The starting design is a 68-residue helical minibinder that rests its first and third helices against an RNase A-like domain-containing protein from Streptomyces. Every structure and outcome described here comes from a computed prediction, and none has been measured in an experiment.

Target sequence: MTAGNAFPGVAHTLDEHVGISDARAIELAGRKSSGRNSVFVDHSTAQQVADYAVAFNKTRIKNWLRGSQQQLPFSGRFGANTSLGNTFYADGTRVATGNGYFIQLTRAKGHPGGFYISTLYPK

Starting design: SEEVRQALSSAYQQIKNKNFSQAKKSIEDAEKYLEELEKEGDPASAQQIELFKAALKNAKKLLEEESQ

Predicted structure:
């Protein structure tokens, strides 16, 4: 039942990957073991990627929901656009992403559809 | 501007490896190079300078937190 909800359970995405300042993105990059943090160009782009990722992967998600694994991570590509956002590095560099995304779903009893999006970022 | 980036990158690497004295030196170098970059007064560098300032502030904060 993710239908009707634009952005169910995007806790890390809202805090780390959407609508944050460049300075905040650099701060996050410095705290991550990867040394980087990417940010969508805007909320609308993040929402379209989320909707697409869930719709395009319906069979994968259905099979996962029938199992017992708590989280479902996967990657994909969105649209013909060449850049979904920017990757920030701890040293202050900012590099445009391509059209790739990473998404993680987390099982959640009581949520419409049985899961929420726990992580979503461009890459 | 490459000098600033390399000093900041070294500072973060040294903090991750717990080389706090060397990290402090790299931060000081980054400050020096950033001051030199600002003195050049090139308007084309303004955005990059602001990103370097944010990175420098964060490196100092992280060094303080990690070295406790």
């Amino acid at each position: 039942m993710t239908a009707g909800n634009a952005f169910p359970g995007v806790a890390h995405t809202l805090d780390e990957h959407v609508g944050i300042s460049d300075a905040r993105a650099i701060e996050l990059a410095g705290r991550k073991s990867s040394g980087r943090n990417s940010v969508f160009v805007d909320h609308s782009t993040a929402q379209q990627v989320a909707d697409y990722a869930v719709a395009f992967n319906k069979t994968r998600i259905k099979n996962w929901l029938r199992g017992s694994q708590q989280q479902l991570p996967f990657s994909g590509r969105f649209g013909a656009n060449t850049s979904l956002g920017n990757t920030f590095y701890a040293d202050g560099t900012r590099v445009a992403t391509g059209n790739g995304y990473f998404i993680q779903l987390t099982r959640a009893k009581g949520h419409p559809g049985g899961f929420y999006i726990s992580t979503l970022y461009p890459k | 501007s490459e000098e600033v980036r390399q000093a900041l990158s070294s500072a973060y690497q040294q903090i991750k490896n717990k080389n706090f004295s060397q990290a402090k030196k790299s931060i000081e170098d980054a400050e020096k190079y950033l001051e030199e970059l600002e003195k050049e007064g090139d308007p084309a560098s303004a955005q990059q300078i602001e990103l370097f300032k944010a990175a420098l502030k964060n490196a100092k904060k992280l060094l303080e937190e990690e070295s406790q």

The site combines a target helix, which presents Asp22, Ala23, Ile26, Glu27, Gly30 and Arg31, with a strand-and-loop segment that includes Ala90, Asp91, Gly92, Thr93 and Arg94. The binder's third helix spans both, while its first helix sits mainly against the loop. Each step edits the working design, the best one so far, and is compared with it.

Step 1 edits lysine 25 to arginine, in the binder's second helix, where the lysine has no steady target contact. Does predicted binding go up, go down or stay flat?

Result: Up, by a large margin. Arg25 makes no steady target contact either, so the interface contacts do not explain the gain. The edit joins the working design.

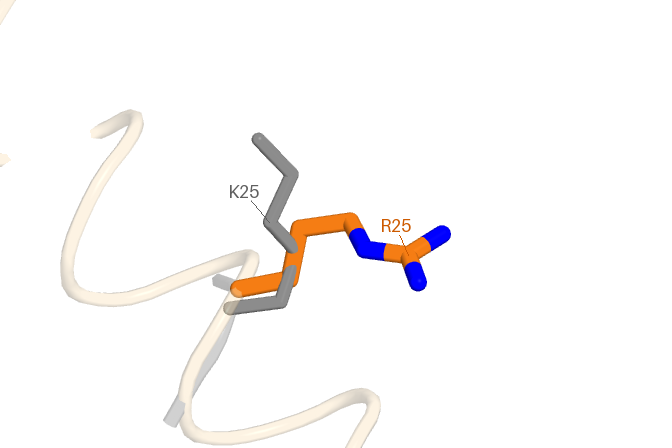
Lysine 25 to arginine, with no target residue near enough to draw; close-ups show old side chains in gray, new ones in orange and target residues in blue. These views use one predicted model apiece and draw its polar contacts as dashes; the text counts only contacts that most of the models share.

Step 2 edits tyrosine 12 to serine and glutamine 47 to aspartate. Tyr12, in the first helix, packs against target Gly30 and Ala90, while Gln47, in the third, hydrogen-bonds to target Arg94. Would this be a poorer binder?

Result: Yes, it is predicted to be far poorer, with no reliable placement on the target. Both side chains are shorter and may fall short of their partners, though either edit could be responsible.

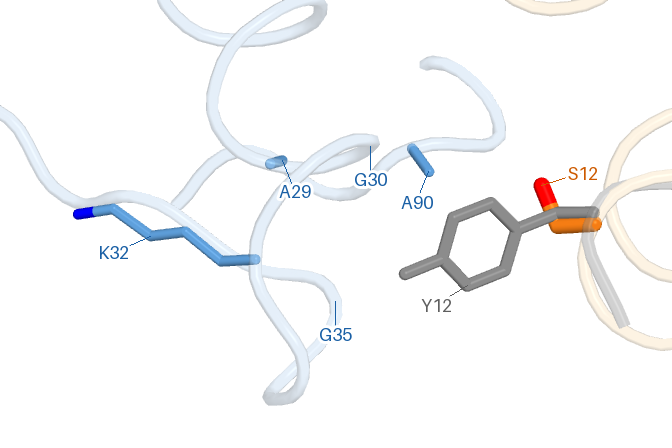
Tyrosine 12 to serine, overlaid on the earlier pose near target Gly30 and Ala90.

Step 3 edits arginine 5 to methionine and leucine 51 to phenylalanine. Arg5, in the first helix, packs and forms a salt bridge with target Asp91. Leu51, in the third, lies against target Asp22, Ile26 and Gly92. Is this an upgrade for binding?

Result: No, it is a large predicted downgrade, and the docking becomes uncertain. Methionine cannot supply the charge pair, and phenylalanine may be too bulky between the target's helix and strand.

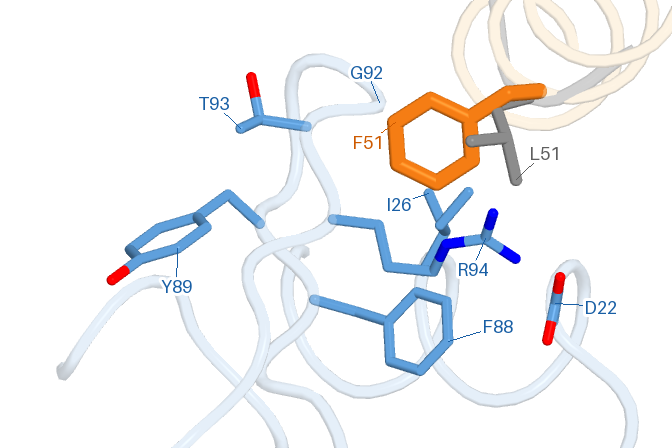
Leucine 51 to phenylalanine, overlaid on the earlier pose near target Asp22, Ile26 and Gly92.

Step 4 edits tyrosine 12 to histidine and asparagine 17 to arginine, both in the first helix. Tyr12 rests on target Gly30 and Ala90, and Asn17 has no steady target contact. What is the binding outcome?

Result: A predicted improvement, and both edits are kept. His12 packs on target Ala90 and hydrogen-bonds to its backbone, while Arg17 makes no steady contact. Packing of position 12 on target Gly30 and of Leu51 on target Gly92 is lost. A smaller, polar ring may suit the loop, but its contribution cannot be separated from that of Arg17.

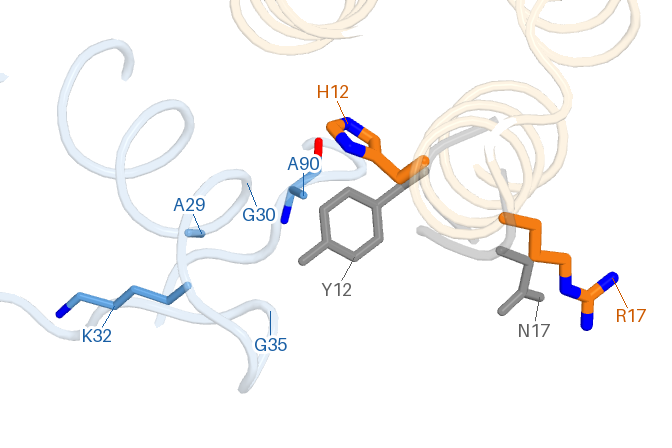
Tyrosine 12 to histidine and asparagine 17 to arginine, with target Gly30 and Ala90 among the residues drawn.

Step 5 edits alanine 55 to methionine and leucine 62 to threonine, both in the third helix. Ala55 packs on target Asp91, and Leu62 grazes target Gly30 and Arg31. Is the effect on binding up, down or flat?

Result: Sharply down in the prediction, with no dependable binding position. Methionine may crowd the target's loop, and threonine, which branches close to the backbone, may weaken the binder's helix.

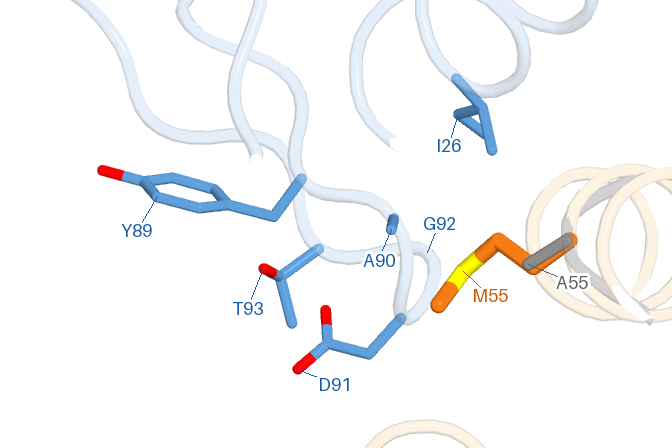
Alanine 55 to methionine, overlaid on the earlier pose near target Ile26, Ala90 and Asp91.

Step 6 edits arginine 5 to tyrosine and lysine 61 to leucine. Arg5 packs on target Asp91 and Thr93 and forms a salt bridge with the aspartate. Lys61, in the third helix, pairs with target Glu27 but also sits near the positive target Arg31. Would binding suffer?

Result: Yes, it is expected to suffer badly, and the complex is no longer modelled with confidence. Removing positive charges opposite two acidic residues probably outweighs any relief of repulsion from target Arg31.

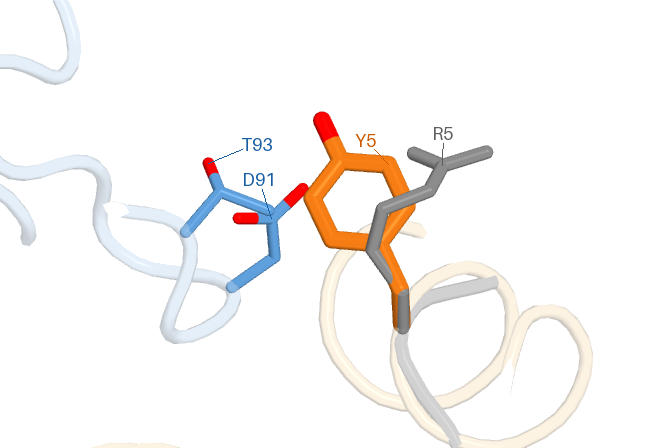
Arginine 5 to tyrosine, overlaid on the earlier pose near target Asp91 and Thr93.

Step 7 edits glutamine 47 to glutamate and asparagine 58 to alanine, both in the third helix. Gln47 hydrogen-bonds to target Arg94, and Asn58 packs on target Glu27. Is the pair an upgrade?

Result: Yes, it is a predicted upgrade, and both edits carry forward. Glu47 packs and forms a salt bridge with target Arg94, while Ala58 and now Lys61 pack on target Glu27. Arg5 trades its salt bridge for a hydrogen bond to target Thr93, and His12 loses its hydrogen bond. The new charge pair and alanine's preference for helices could both help. Glutamate also reaches farther than the aspartate of step 2.

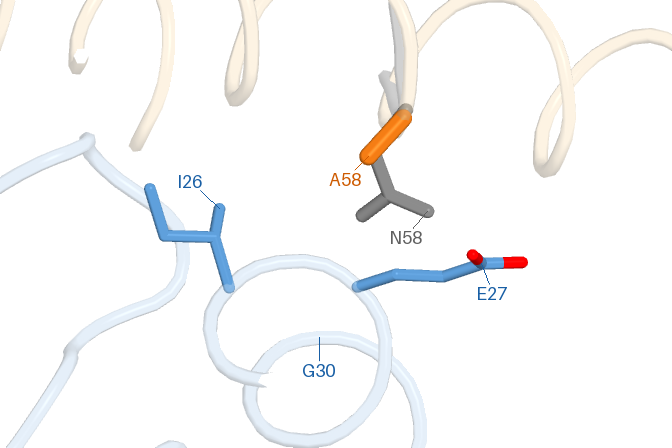
Asparagine 58 to alanine, beside target Ile26, Glu27 and Gly30.

Step 8 edits leucine 51 to alanine and glutamate 65 to aspartate. Leu51 now packs against target Asp22, Ile26 and Arg94. Glu65, near the end of the third helix, forms a salt bridge with target Arg31. What happens to binding?

Result: A large predicted reduction. Asp65 retains the salt bridge, but Ala51 packs only on target Gly92. Ala55 gains packing on target Asp91, and Gln48 loses its hydrogen bond to the backbone of target Gly92. The loss of leucine's hydrophobic bulk seems the likelier cause, though it is not tested alone.

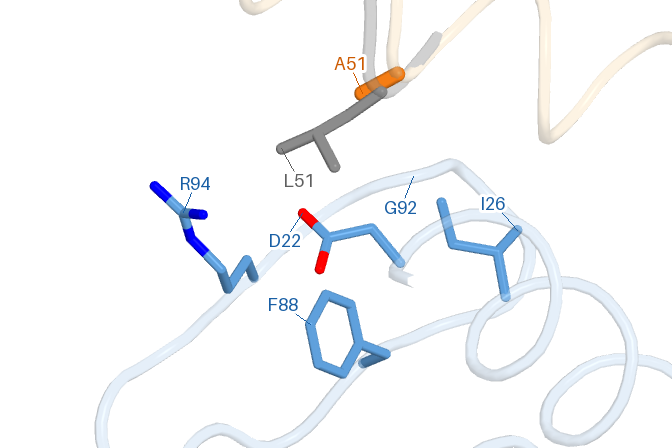
Leucine 51 to alanine, among target Asp22, Ile26, Gly92 and Arg94.

Step 9 edits leucine 62 to proline. The leucine only brushes target Gly30 and Arg31. Does binding rise, fall or hold?

Result: It is predicted to fall steeply. Pro62 has no steady target contact, and Glu65 loses its salt bridge to target Arg31, although His12 and Leu51 gain packing on target Gly30 and Gly92, respectively. Proline cannot donate a backbone hydrogen bond and probably distorts the end of the helix.

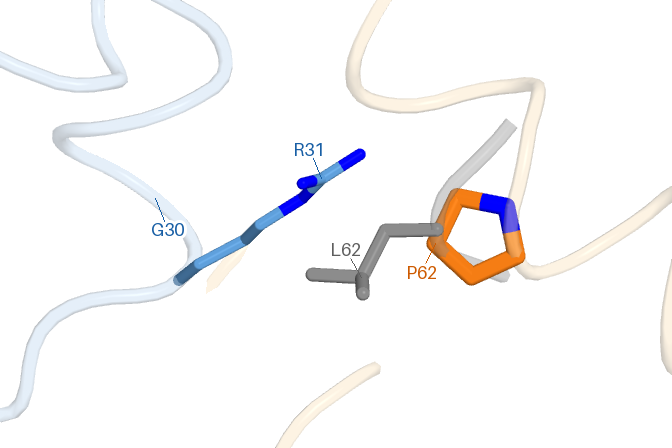
Leucine 62 to proline, beside target Gly30 and Arg31.

Step 10 edits arginine 5 to histidine and histidine 12 to leucine. Arg5 packs on target Asp91 and hydrogen-bonds to target Thr93, while His12 rests on target Ala90. Would these edits make a poorer binder?

Result: Yes, a much poorer one by prediction, with no trustworthy docked structure. Histidine lacks arginine's reach and is usually neutral, and leucine offers the loop no polar group. Either might loosen the first helix's hold.

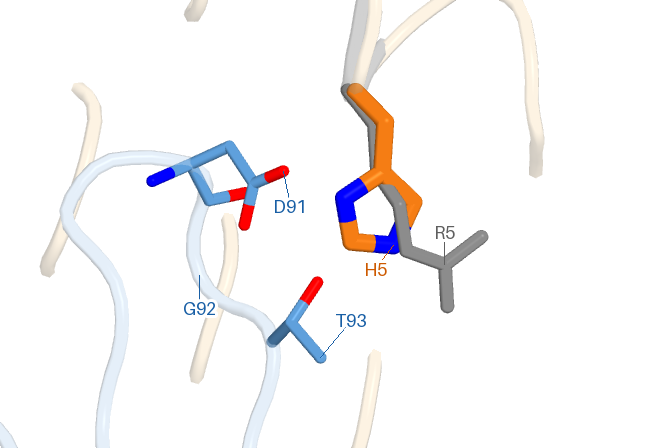
Arginine 5 to histidine, overlaid on the earlier pose near target Asp91, Gly92 and Thr93.

Step 11 edits leucine 62 to valine and glutamate 65 to threonine. Leu62 lightly touches target Gly30 and Arg31, and Glu65 pairs with that arginine. Is this an upgrade over the working design?

Result: No, it is a large computed downgrade. Val62 just grazes target Arg31, and Thr65 has no steady contact. The missing salt bridge may matter, as may two residues that suit a helix less well.

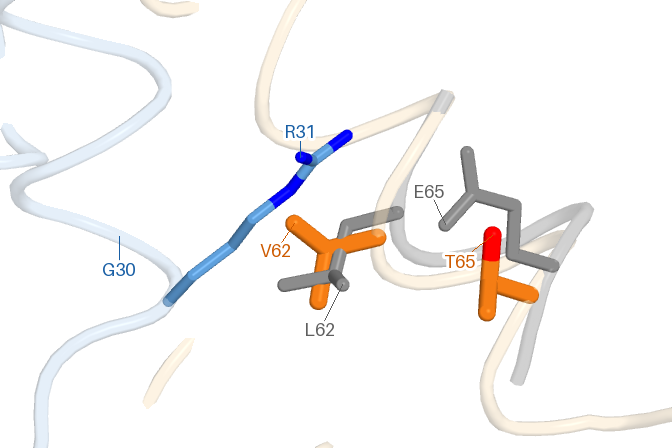
Leucine 62 to valine and glutamate 65 to threonine, beside target Gly30 and Arg31.

Step 12 edits alanine 55 to tyrosine. The alanine makes glancing contact with target Ile26, Ala90, Asp91 and Gly92. What is the outcome for binding?

Result: A large predicted reduction, leaving the binder's position unresolved. Light contact with several neighbours need not mean spare room. The alanine probably sits in a tight space that accepts neither this ring nor the methionine of step 5.

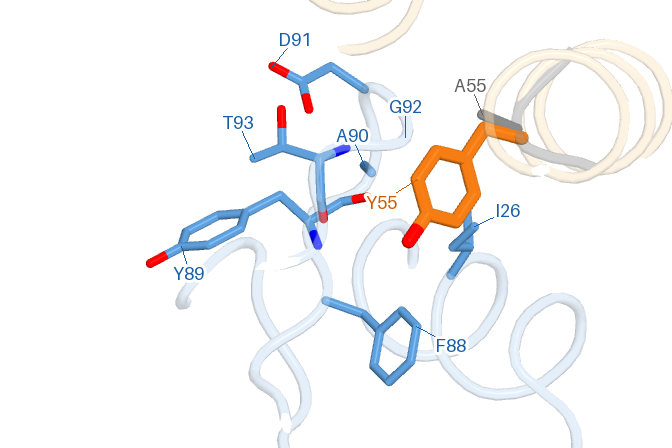
Alanine 55 to tyrosine, overlaid on the earlier pose near target Ile26, Ala90, Asp91 and Gly92.

Step 13 edits leucine 62 to glutamate, where the leucine skims target Gly30 and Arg31. Does binding move up, move down or stay flat?

Result: Far down in the prediction. Glu62 grazes target Gly30 and forms no salt bridge with target Arg31. The loss comes even though Lys61 is no longer close to that arginine's like charge. The contacts explain little here, but leucine may support the binder's own fold in a way that glutamate, valine, threonine and proline do not.

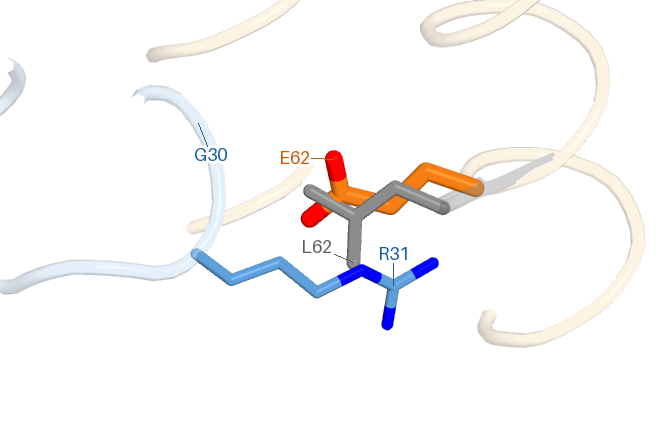
Leucine 62 to glutamate, beside target Gly30 and Arg31.

Step 14 edits alanine 54 to leucine and lysine 61 to arginine. Ala54, in the third helix, packs on target Ala23. Lys61 packs and pairs with target Glu27, close to target Arg31. Would the binder become poorer?

Result: No, it is predicted to be about as good as before, and the working design stays unchanged. Leu54 packs on target Asp22, Ala23 and Ile26, but Leu51 loses its packing on that isoleucine. Arg61 keeps the salt bridge and the nearby like charge without packing on target Glu27, which Glu65 now approaches unfavorably. Gains and losses may cancel.

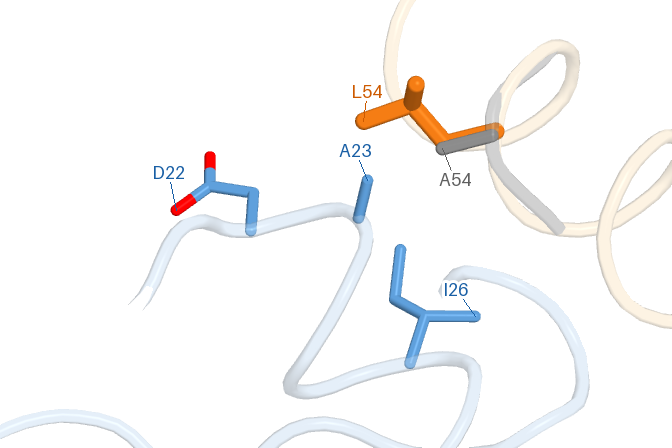
Alanine 54 to leucine, beside target Asp22, Ala23 and Ile26.

Step 15 edits leucine 51 to aspartate and alanine 55 to proline. Leu51 lies against target Asp22, Ile26 and Arg94, and Ala55 lightly touches target Ile26 and Ala90 through Gly92. Is this an upgrade?

Result: No, it is a severe predicted downgrade, with no convincing placement. Aspartate would put a negative charge near target Asp22 and remove hydrophobic packing, while proline could kink the main binding helix.

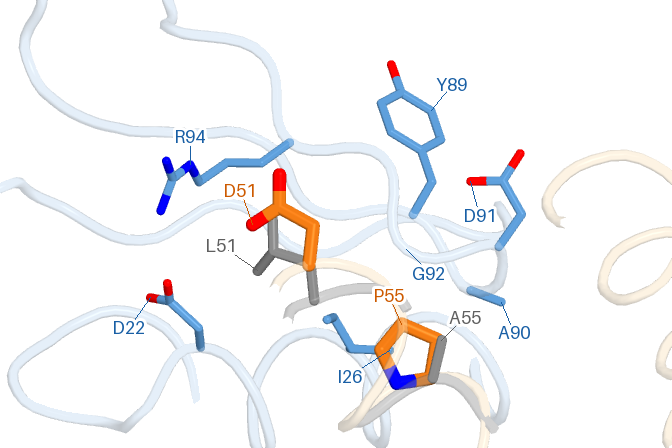
Leucine 51 to aspartate and alanine 55 to proline, overlaid on the earlier pose near target Asp22, Ile26, Asp91 and Arg94.

Step 16 edits arginine 5 to tryptophan. The arginine packs on target Asp91 and hydrogen-bonds to target Thr93. How does binding fare?

Result: A large predicted reduction, and the docking is uncertain. This edit stands alone, so position 5 itself matters. Together with the methionine, tyrosine and histidine variants, it suggests that this acidic, polar patch prefers a long, flexible, positive side chain.

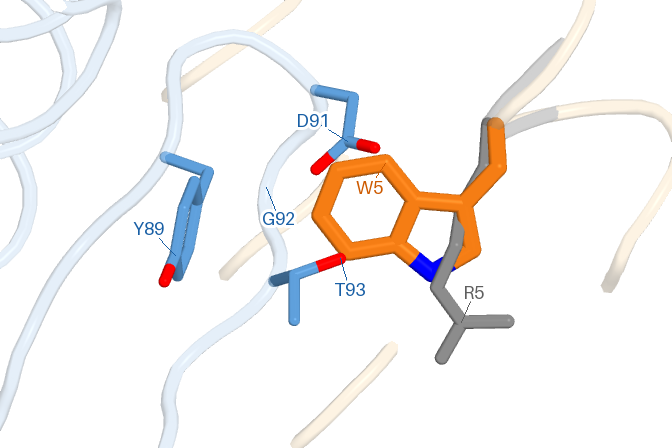
Arginine 5 to tryptophan, overlaid on the earlier pose near target Asp91, Gly92 and Thr93.

The best design is the one from step 7. It carries Arg25, His12, Arg17, Glu47 and Ala58, has a confidently modelled interface, and is predicted to bind far better than the starting design.

Final design: SEEVRQALSSAHQQIKRKNFSQAKRSIEDAEKYLEELEKEGDPASAEQIELFKAALKAAKKLLEEESQ

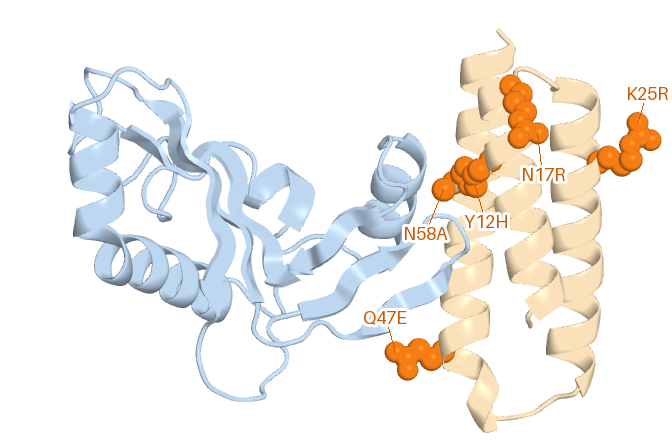
The whole final complex, with the target in pale blue, the binder in pale orange and side chains that differ from the start as orange spheres.

Against this target, the predictions favor a compact hydrophobic center flanked by matched charges. At the center, the binder's Leu51 covers target Ile26 and its neighbours, Ala55 stays small beside the loop, and Ala58 rests on target Glu27. Position 54 accepts alanine or, alongside Arg61, leucine. On the flanks, the favored pairs are Glu47 with target Arg94, lysine or arginine at 61 with target Glu27, and Glu65 with target Arg31, while Gln48 hydrogen-bonds to the backbone of target Gly92.

In the first helix, the predictions favor Arg5 by target Asp91 and Thr93, with Leu8 also packing on that aspartate and the polar ring of His12 on target Ala90. They also favor Leu62 and Arg25, despite little or no target contact. They disfavor uncharged replacements at 5, bulk at 55, a smaller, aromatic or acidic residue at 51, and proline in the third helix. The evidence is firmest for positions 5, 25, 55 and 62, where edits are tested alone.